# Side-chain changes in a minibinder for CSP 21

The target was the putative cyst specific protein CSP 21 of *Acanthamoeba castellanii*.

Target sequence: MSYWRPVSQSRKDEEETPAVDIVCVDGSEGADRAMQFALRETPPDHRLMLLFGAYVPHKEELSWGTFSVSSMREGHYWDKELPDVYIKYTDMCQKAGRKCDFIHFHFDRMSKFGDSVCSIADRHHAQNVILARRRRSERSFLGRFLGSGSQAVVDRCGDIPITLVTVKPDESK

Starting binder: MEVPANPYLSFTSDGEILLDIELDPEHADKVIEDLKANNIKIKDVYPLGDTVIIVVYLDPDFLKKR

Structure prediction before any mutation:
Amino acid sequence: MSYWRPVSQSRKDEEETPAVDIVCVDGSEGADRAMQFALRETPPDHRLMLLFGAYVPHKEELSWGTFSVSSMREGHYWDKELPDVYIKYTDMCQKAGRKCDFIHFHFDRMSKFGDSVCSIADRHHAQNVILARRRRSERSFLGRFLGSGSQAVVDRCGDIPITLVTVKPDESK
Amino acid sequence: MEVPANPYLSFTSDGEILLDIELDPEHADKVIEDLKANNIKIKDVYPLGDTVIIVVYLDPDFLKKR
Repeated sequence: MSYWRPVSQSRKDEEETPAVDIVCVDGSEGADRAMQFALRETPPDHRLMLLFGAYVPHKEELSWGTFSVSSMREGHYWDKELPDVYIKYTDMCQKAGRKCDFIHFHFDRMSKFGDSVCSIADRHHAQNVILARRRRSERSFLGRFLGSGSQAVVDRCGDIPITLVTVKPDESK
Repeated sequence: MEVPANPYLSFTSDGEILLDIELDPEHADKVIEDLKANNIKIKDVYPLGDTVIIVVYLDPDFLKKR
């Protein structure tokens, strides 16, 4: 295994790595509220990582589950919604004076969504994963078939704390 | 030319646009050689559990597409 580098000298010695909080975003109103919650309630010296998972039907192979240079050049690993989602949430970060990382991936079933979120959370030692809890009446046209994204994360993240942000009742404002 | 993998796109707070390619170690050499042959810059290669992560730089022109 000589082609990969050893893990660098470990971050334990030479740096105080900022704690990480994760926010799952998707452009929806619920994700907006989860993002606003995170900006208000997480310590500003934590690194905030925004995760945008996009559903892609399994039959659209080559946009997930494999890698090739040609697929990368053809843009198979990002969606047409990506620029709008990225700009929206990074603008929120900029206005709050907060540095944010943004990560985008595809999933074809909620178990993959959960696996991806939790793998990223483990990789970065996230202290919290923040995401919206949808009301049943809000529907997800795929909700009954695919299941709940928040449940998939809860089922898969082990000991990582999970914060579910619910949509408040309608208010006159 | 095509291997099983879990690619995901990253935008760092420092303005880097990266693709993280998670794959089985048996595919890593071939993918690294393909990336180099196509003049794609590799930022890092490291193990993660039973997998290997290859991190490559992407062209900022992604942001100019709608």

All structures and effects on binding described here were computed, not measured.

## The first strand and the N-terminal loop

The first mutant introduced L9F into the starting binder, the initial template (the best design so far). Leu9, in the first strand, lay against target His104 and shared a backbone hydrogen bond with it. The mutant scored below the template. Phe9 kept both interactions and reached target Tyr77, Trp78 and Leu82, but binder Leu19 lost contact with Tyr77. The ring may have disturbed existing packing.

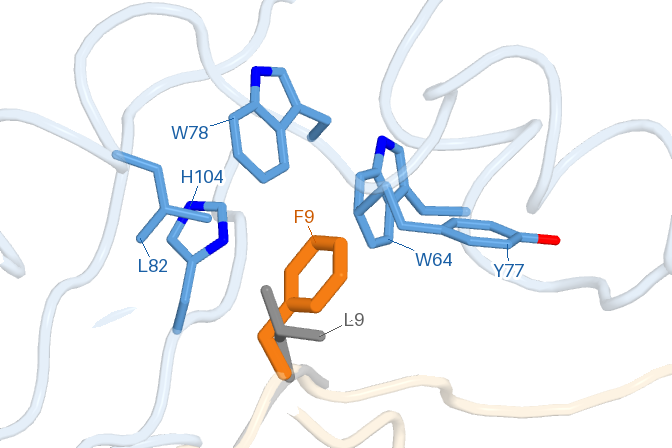
L9F, with the old side chain in gray, the new one in orange, and target Trp64, Tyr77, Trp78, Leu82 and His104 in blue. Dashes in these pictures mark polar contacts in a single prediction; the discussion ignores those that don't recur across predictions.

A5E changed a loop alanine that touched target Phe67 and made a backbone hydrogen bond with Gly65. It scored below the template. Glu5 formed a salt bridge with target Lys112, but the binder shifted, and its Glu2 and Val3 lost their hydrogen bonds to target Thr66 and Phe67. The new charge pair apparently could not compensate.

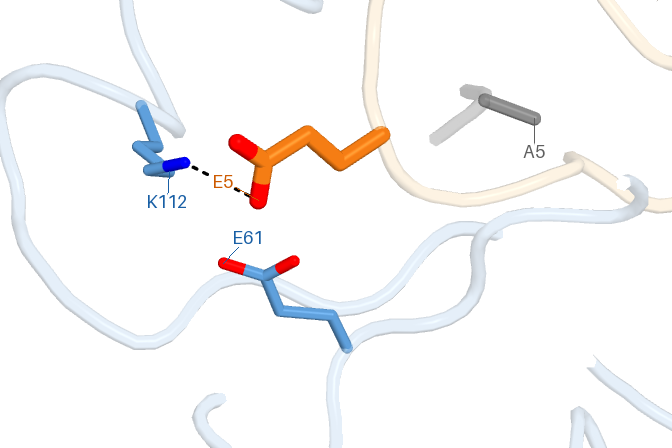
A5E near target Glu61 and Lys112, with the old binder superimposed on the new pose.

## Around target Phe67

L35V shortened a helix residue resting on target Phe67. The mutant scored about level with the template and was set aside. Val35 still reached the ring, and binder Phe62 gained contact with target Met72, so a smaller hydrophobic residue seemed sufficient.

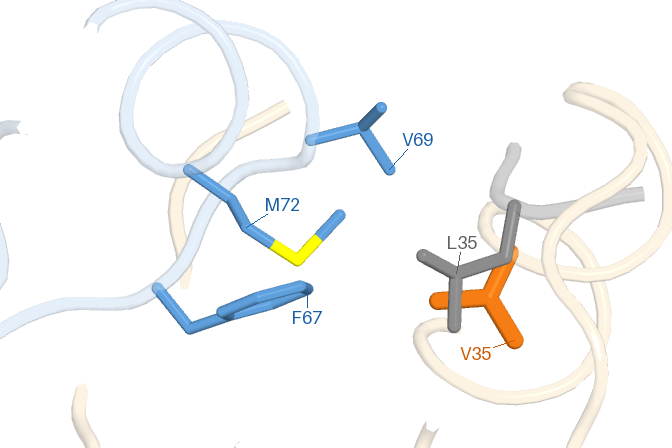
L35V beside target Phe67, Val69 and Met72.

A5L returned to the alanine that contacted target Gly65 and Phe67. This change scored below the template. Leu5 only grazed target Glu61, and the binder shifted, losing the same loop hydrogen bonds despite new contacts along its first strand. Since charged and hydrophobic replacements behaved alike, size was the likely problem.

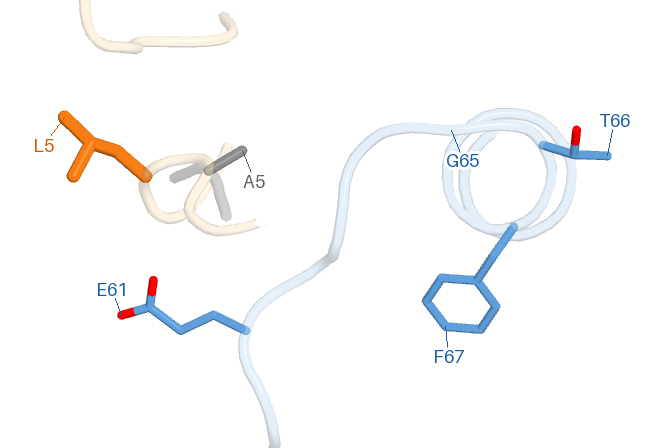
A5L with target Glu61, Gly65, Thr66 and Phe67.

## Across the binder's strands

Y46W replaced a third-strand tyrosine that lay against target Arg123 and hydrogen-bonded to it. Mutant and template scored about the same, and the template stayed. Trp46 made no lasting target contact, while binder Ile53 met Arg123 and binder Phe62 met target Met72, perhaps offsetting the loss.

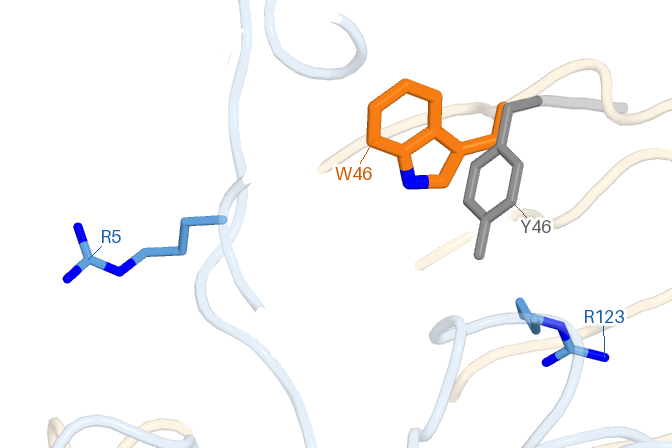
Y46W with target Arg5 and Arg123.

V56L lengthened a fourth-strand residue that only brushed target Met72. It scored on a par with the template and was not kept. Leu56 settled against the methionine, but that contact seemed to add little.

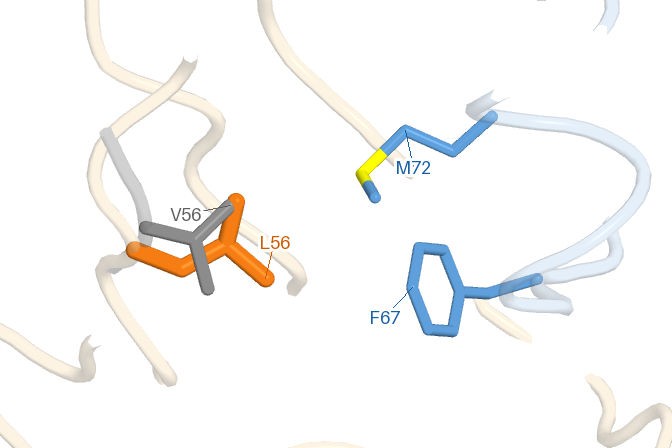
V56L beside target Phe67 and Met72.

F11Q changed a first-strand residue that nestled among target Leu82, Tyr86 and Phe102 and paired with the Phe102 backbone. The mutant scored far below the template. It could not be placed reliably on the target, so its contacts were unknown. A polar amide was probably a poor substitute for the ring in this hydrophobic patch.

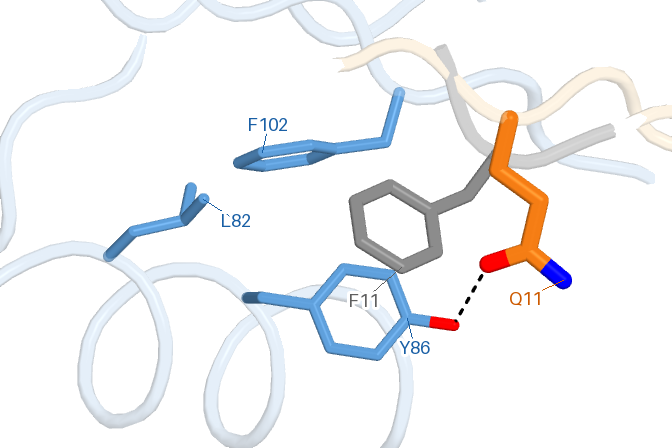
F11Q with target Leu82, Tyr86 and Phe102.

## The chain ends

M1R altered the N-terminal residue, which lay at the fringe of target Phe67 and Ser68. Scoring about even with the template, it was not adopted. Arg1 was equally peripheral, which probably explained the indifference.

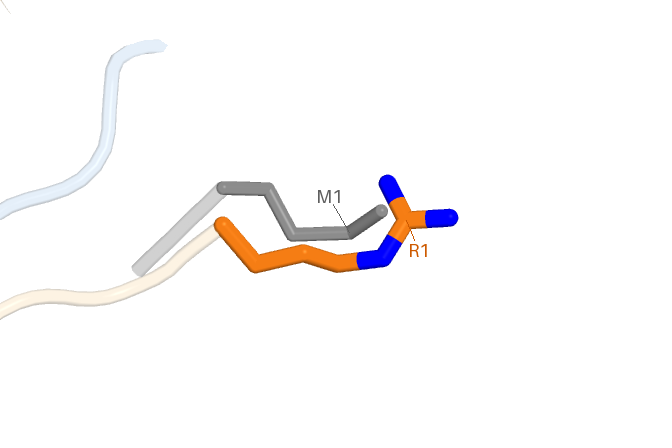
M1R, with no target residue close enough to draw.

K64P replaced a lysine in the C-terminal loop that had no stable target partner. This mutant scored above the template and took its place. Pro64 rested on target Pro83. Elsewhere, binder Glu2 reached target Ser68, while binder Ser13 and the Phe62 backbone gained hydrogen bonds to target Asp101 and Trp78, respectively. Proline restricts backbone motion and may have steadied the loop while supplying a nonpolar contact.

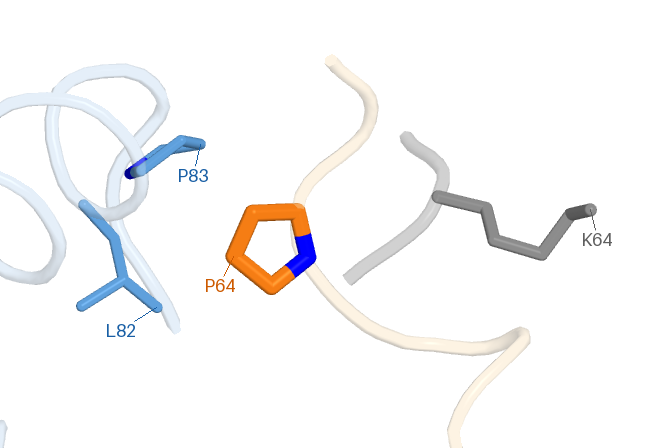
K64P near target Leu82 and Pro83, with the old binder superimposed on the new pose.

## Around target Tyr77 and Met72

One mutant combined P7L, S10I and L58Y. On the target, Tyr77 had contacted binder Pro7, Phe102 and Ile103 had scarcely met binder Ser10, and Met72 and Trp78 had supported binder Leu58. The combination scored above the template, and all three changes were carried forward.

Leu7 spanned target Phe67 and Tyr77, Ile10 lay against target Ile103, and Tyr58 touched target Met72 and hydrogen-bonded to its backbone. Binder Ala5 lost contacts, and Ser13 its recently gained hydrogen bond. Fuller hydrophobic packing and the new bond plausibly outweighed these losses, although no single change could be credited.

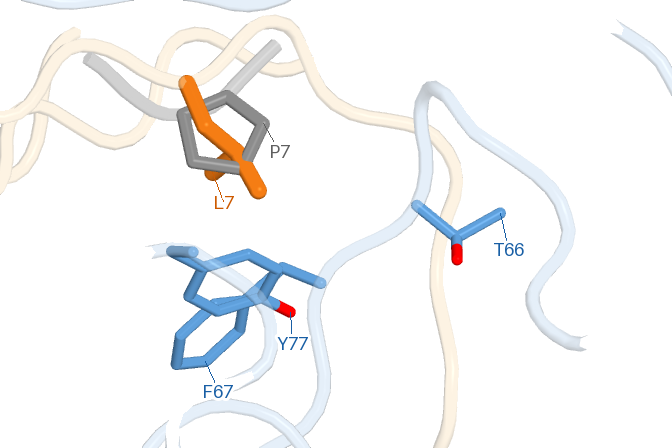
P7L beside target Thr66, Phe67 and Tyr77.

L7S then changed the leucine spanning target Phe67 and Tyr77. It scored below the template. Ser7 merely skimmed target Trp64 and Phe105, and the binder moved, parting its Leu35 from target Phe67 and its Ile40 from target Val69. A nonpolar residue at position 7 seemed to help seat the surrounding interface.

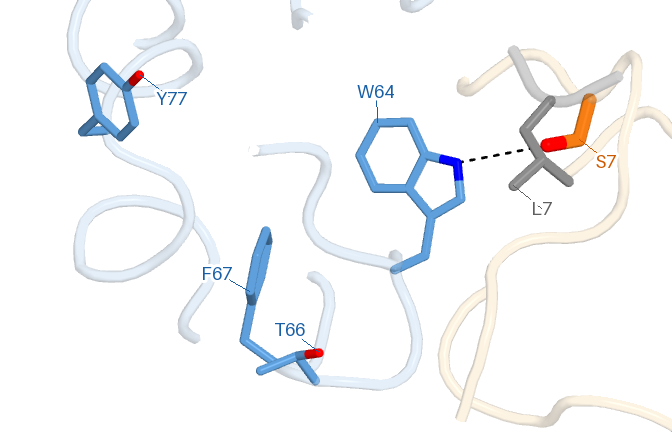
L7S with target Trp64, Thr66, Phe67 and Tyr77.

## The strands and target Arg123

L48F enlarged a third-strand residue that touched target Arg123. Scoring above the template, this mutant became the new one. Phe48 covered target Asp122 as well as Arg123, and binder Ile53 also reached the arginine. The flat ring probably suited this surface because even charged side chains offer carbon atoms and planar groups for packing.

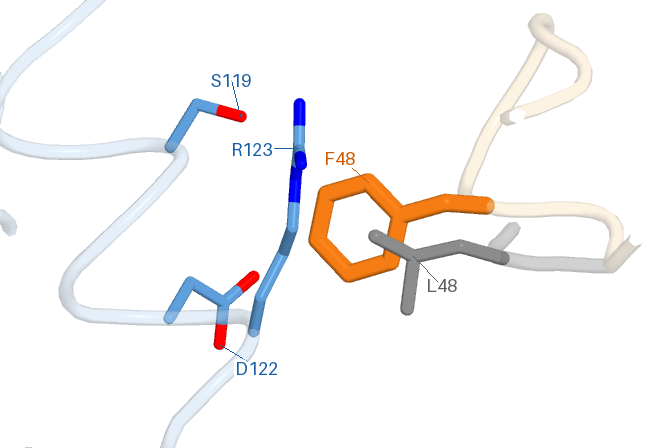
L48F beside target Ser119, Asp122 and Arg123.

Y57D replaced a fourth-strand tyrosine in marginal contact with target Met72. The mutant scored far below the template, and no dependable binding position emerged. So slight a contact did not explain the result. Aspartate is poorly suited to strands and may have unsettled the binder's own fold.

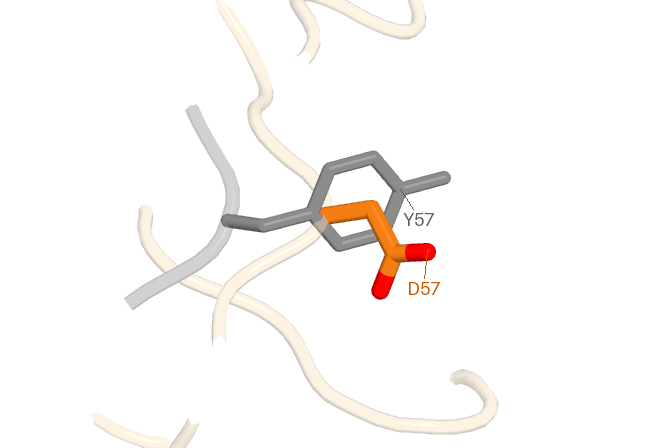
Y57D superimposed on the earlier design's pose, with no target residue close enough to draw.

L9M, I10L and E22K were made together. Leu9 had paired with the backbone of target His104, Ile10 had touched target Ile103, and Glu22 had formed a salt bridge with target Arg123. Together they scored far below the template. Met9 kept the pairing and reached target Tyr77 and Trp78, and Leu10 still met Ile103. Lys22, however, only brushed target Ser119, and binder Phe48 lost target Asp122. Reversing a charge near an arginine was a plausible cause, but the three effects could not be separated.

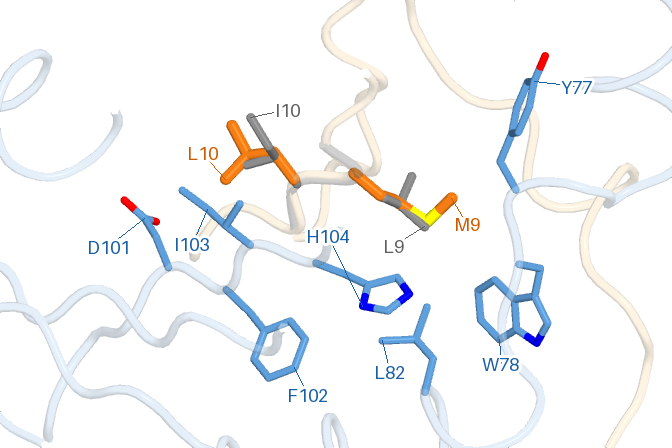
L9M and I10L among target residues including Tyr77, Trp78, Ile103 and His104.

## The binder's helix

L35M revisited the leucine on target Phe67. It scored roughly level with the template, which was retained. Met35 preserved the contact, while binder Asn38 lost a hydrogen bond to target Arg73. As with valine, the position appeared tolerant of different hydrophobic shapes.

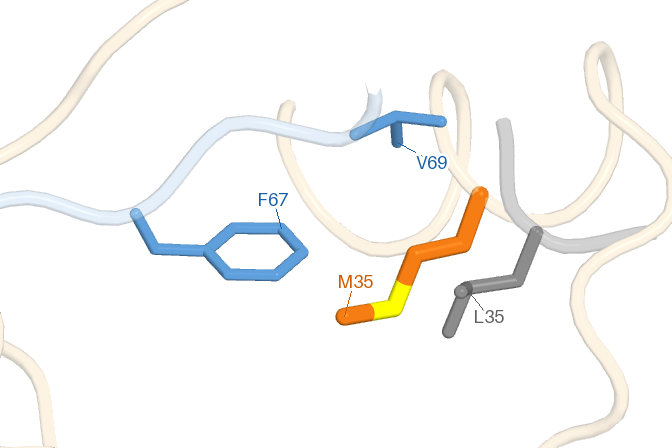
L35M beside target Phe67 and Val69.

N38H changed a residue that touched target Val69 and hydrogen-bonded to Arg73 through both backbone and side chain. The mutant scored above the template and replaced it. His38 kept the Val69 contact and the backbone bond, trading the side-chain bond for packing against Arg73. Binder Leu9 gained target Trp78, whereas binder Glu22 lost its salt bridge and Val56 its contact with target Met72. The imidazole ring may have offered the arginine a better surface.

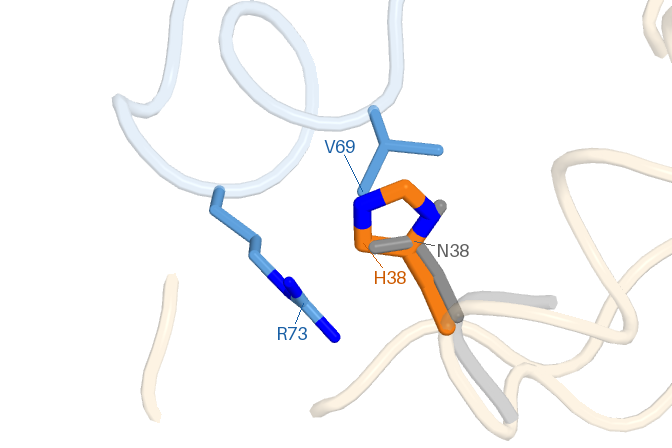
N38H beside target Val69 and Arg73.

## The whole interface

The best design carried P7L, S10I, N38H, L48F, L58Y and K64P. It scored far above the starting binder, and its interface was predicted with confidence.

Final binder: MEVPANLYLIFTSDGEILLDIELDPEHADKVIEDLKAHNIKIKDVYPFGDTVIIVVYYDPDFLPKR

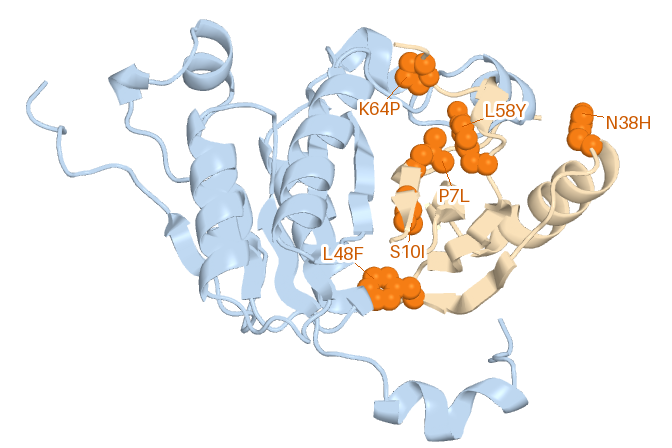
The final complex, with the target in pale blue, the binder in pale orange and the side chains that differ from the start as orange spheres.

The predictions favored a binder whose residues 9 and 11 paired backbones with target His104 and Phe102, with an aromatic ring at 11 and nonpolar side chains at 7 and, less certainly, 10. Binder Leu19, Ile21, Val31 and a hydrophobic residue at 35 gathered around target Phe67, while a small residue at 5 preserved the loop's hydrogen bonds. Rings were preferred at binder positions 38 and 48, against target Arg73 and Arg123, and proline at 64, against target Trp78 and Pro83. Binder Tyr58, like Ile10, was favored only as part of a combination.

The predictions disfavored bulk at binder position 5, phenylalanine at 9, polar replacements at 7 and 11, aspartate at 57 and possibly lysine at 22. At positions 5 and 9, new contacts did not improve predicted binding when established ones were lost.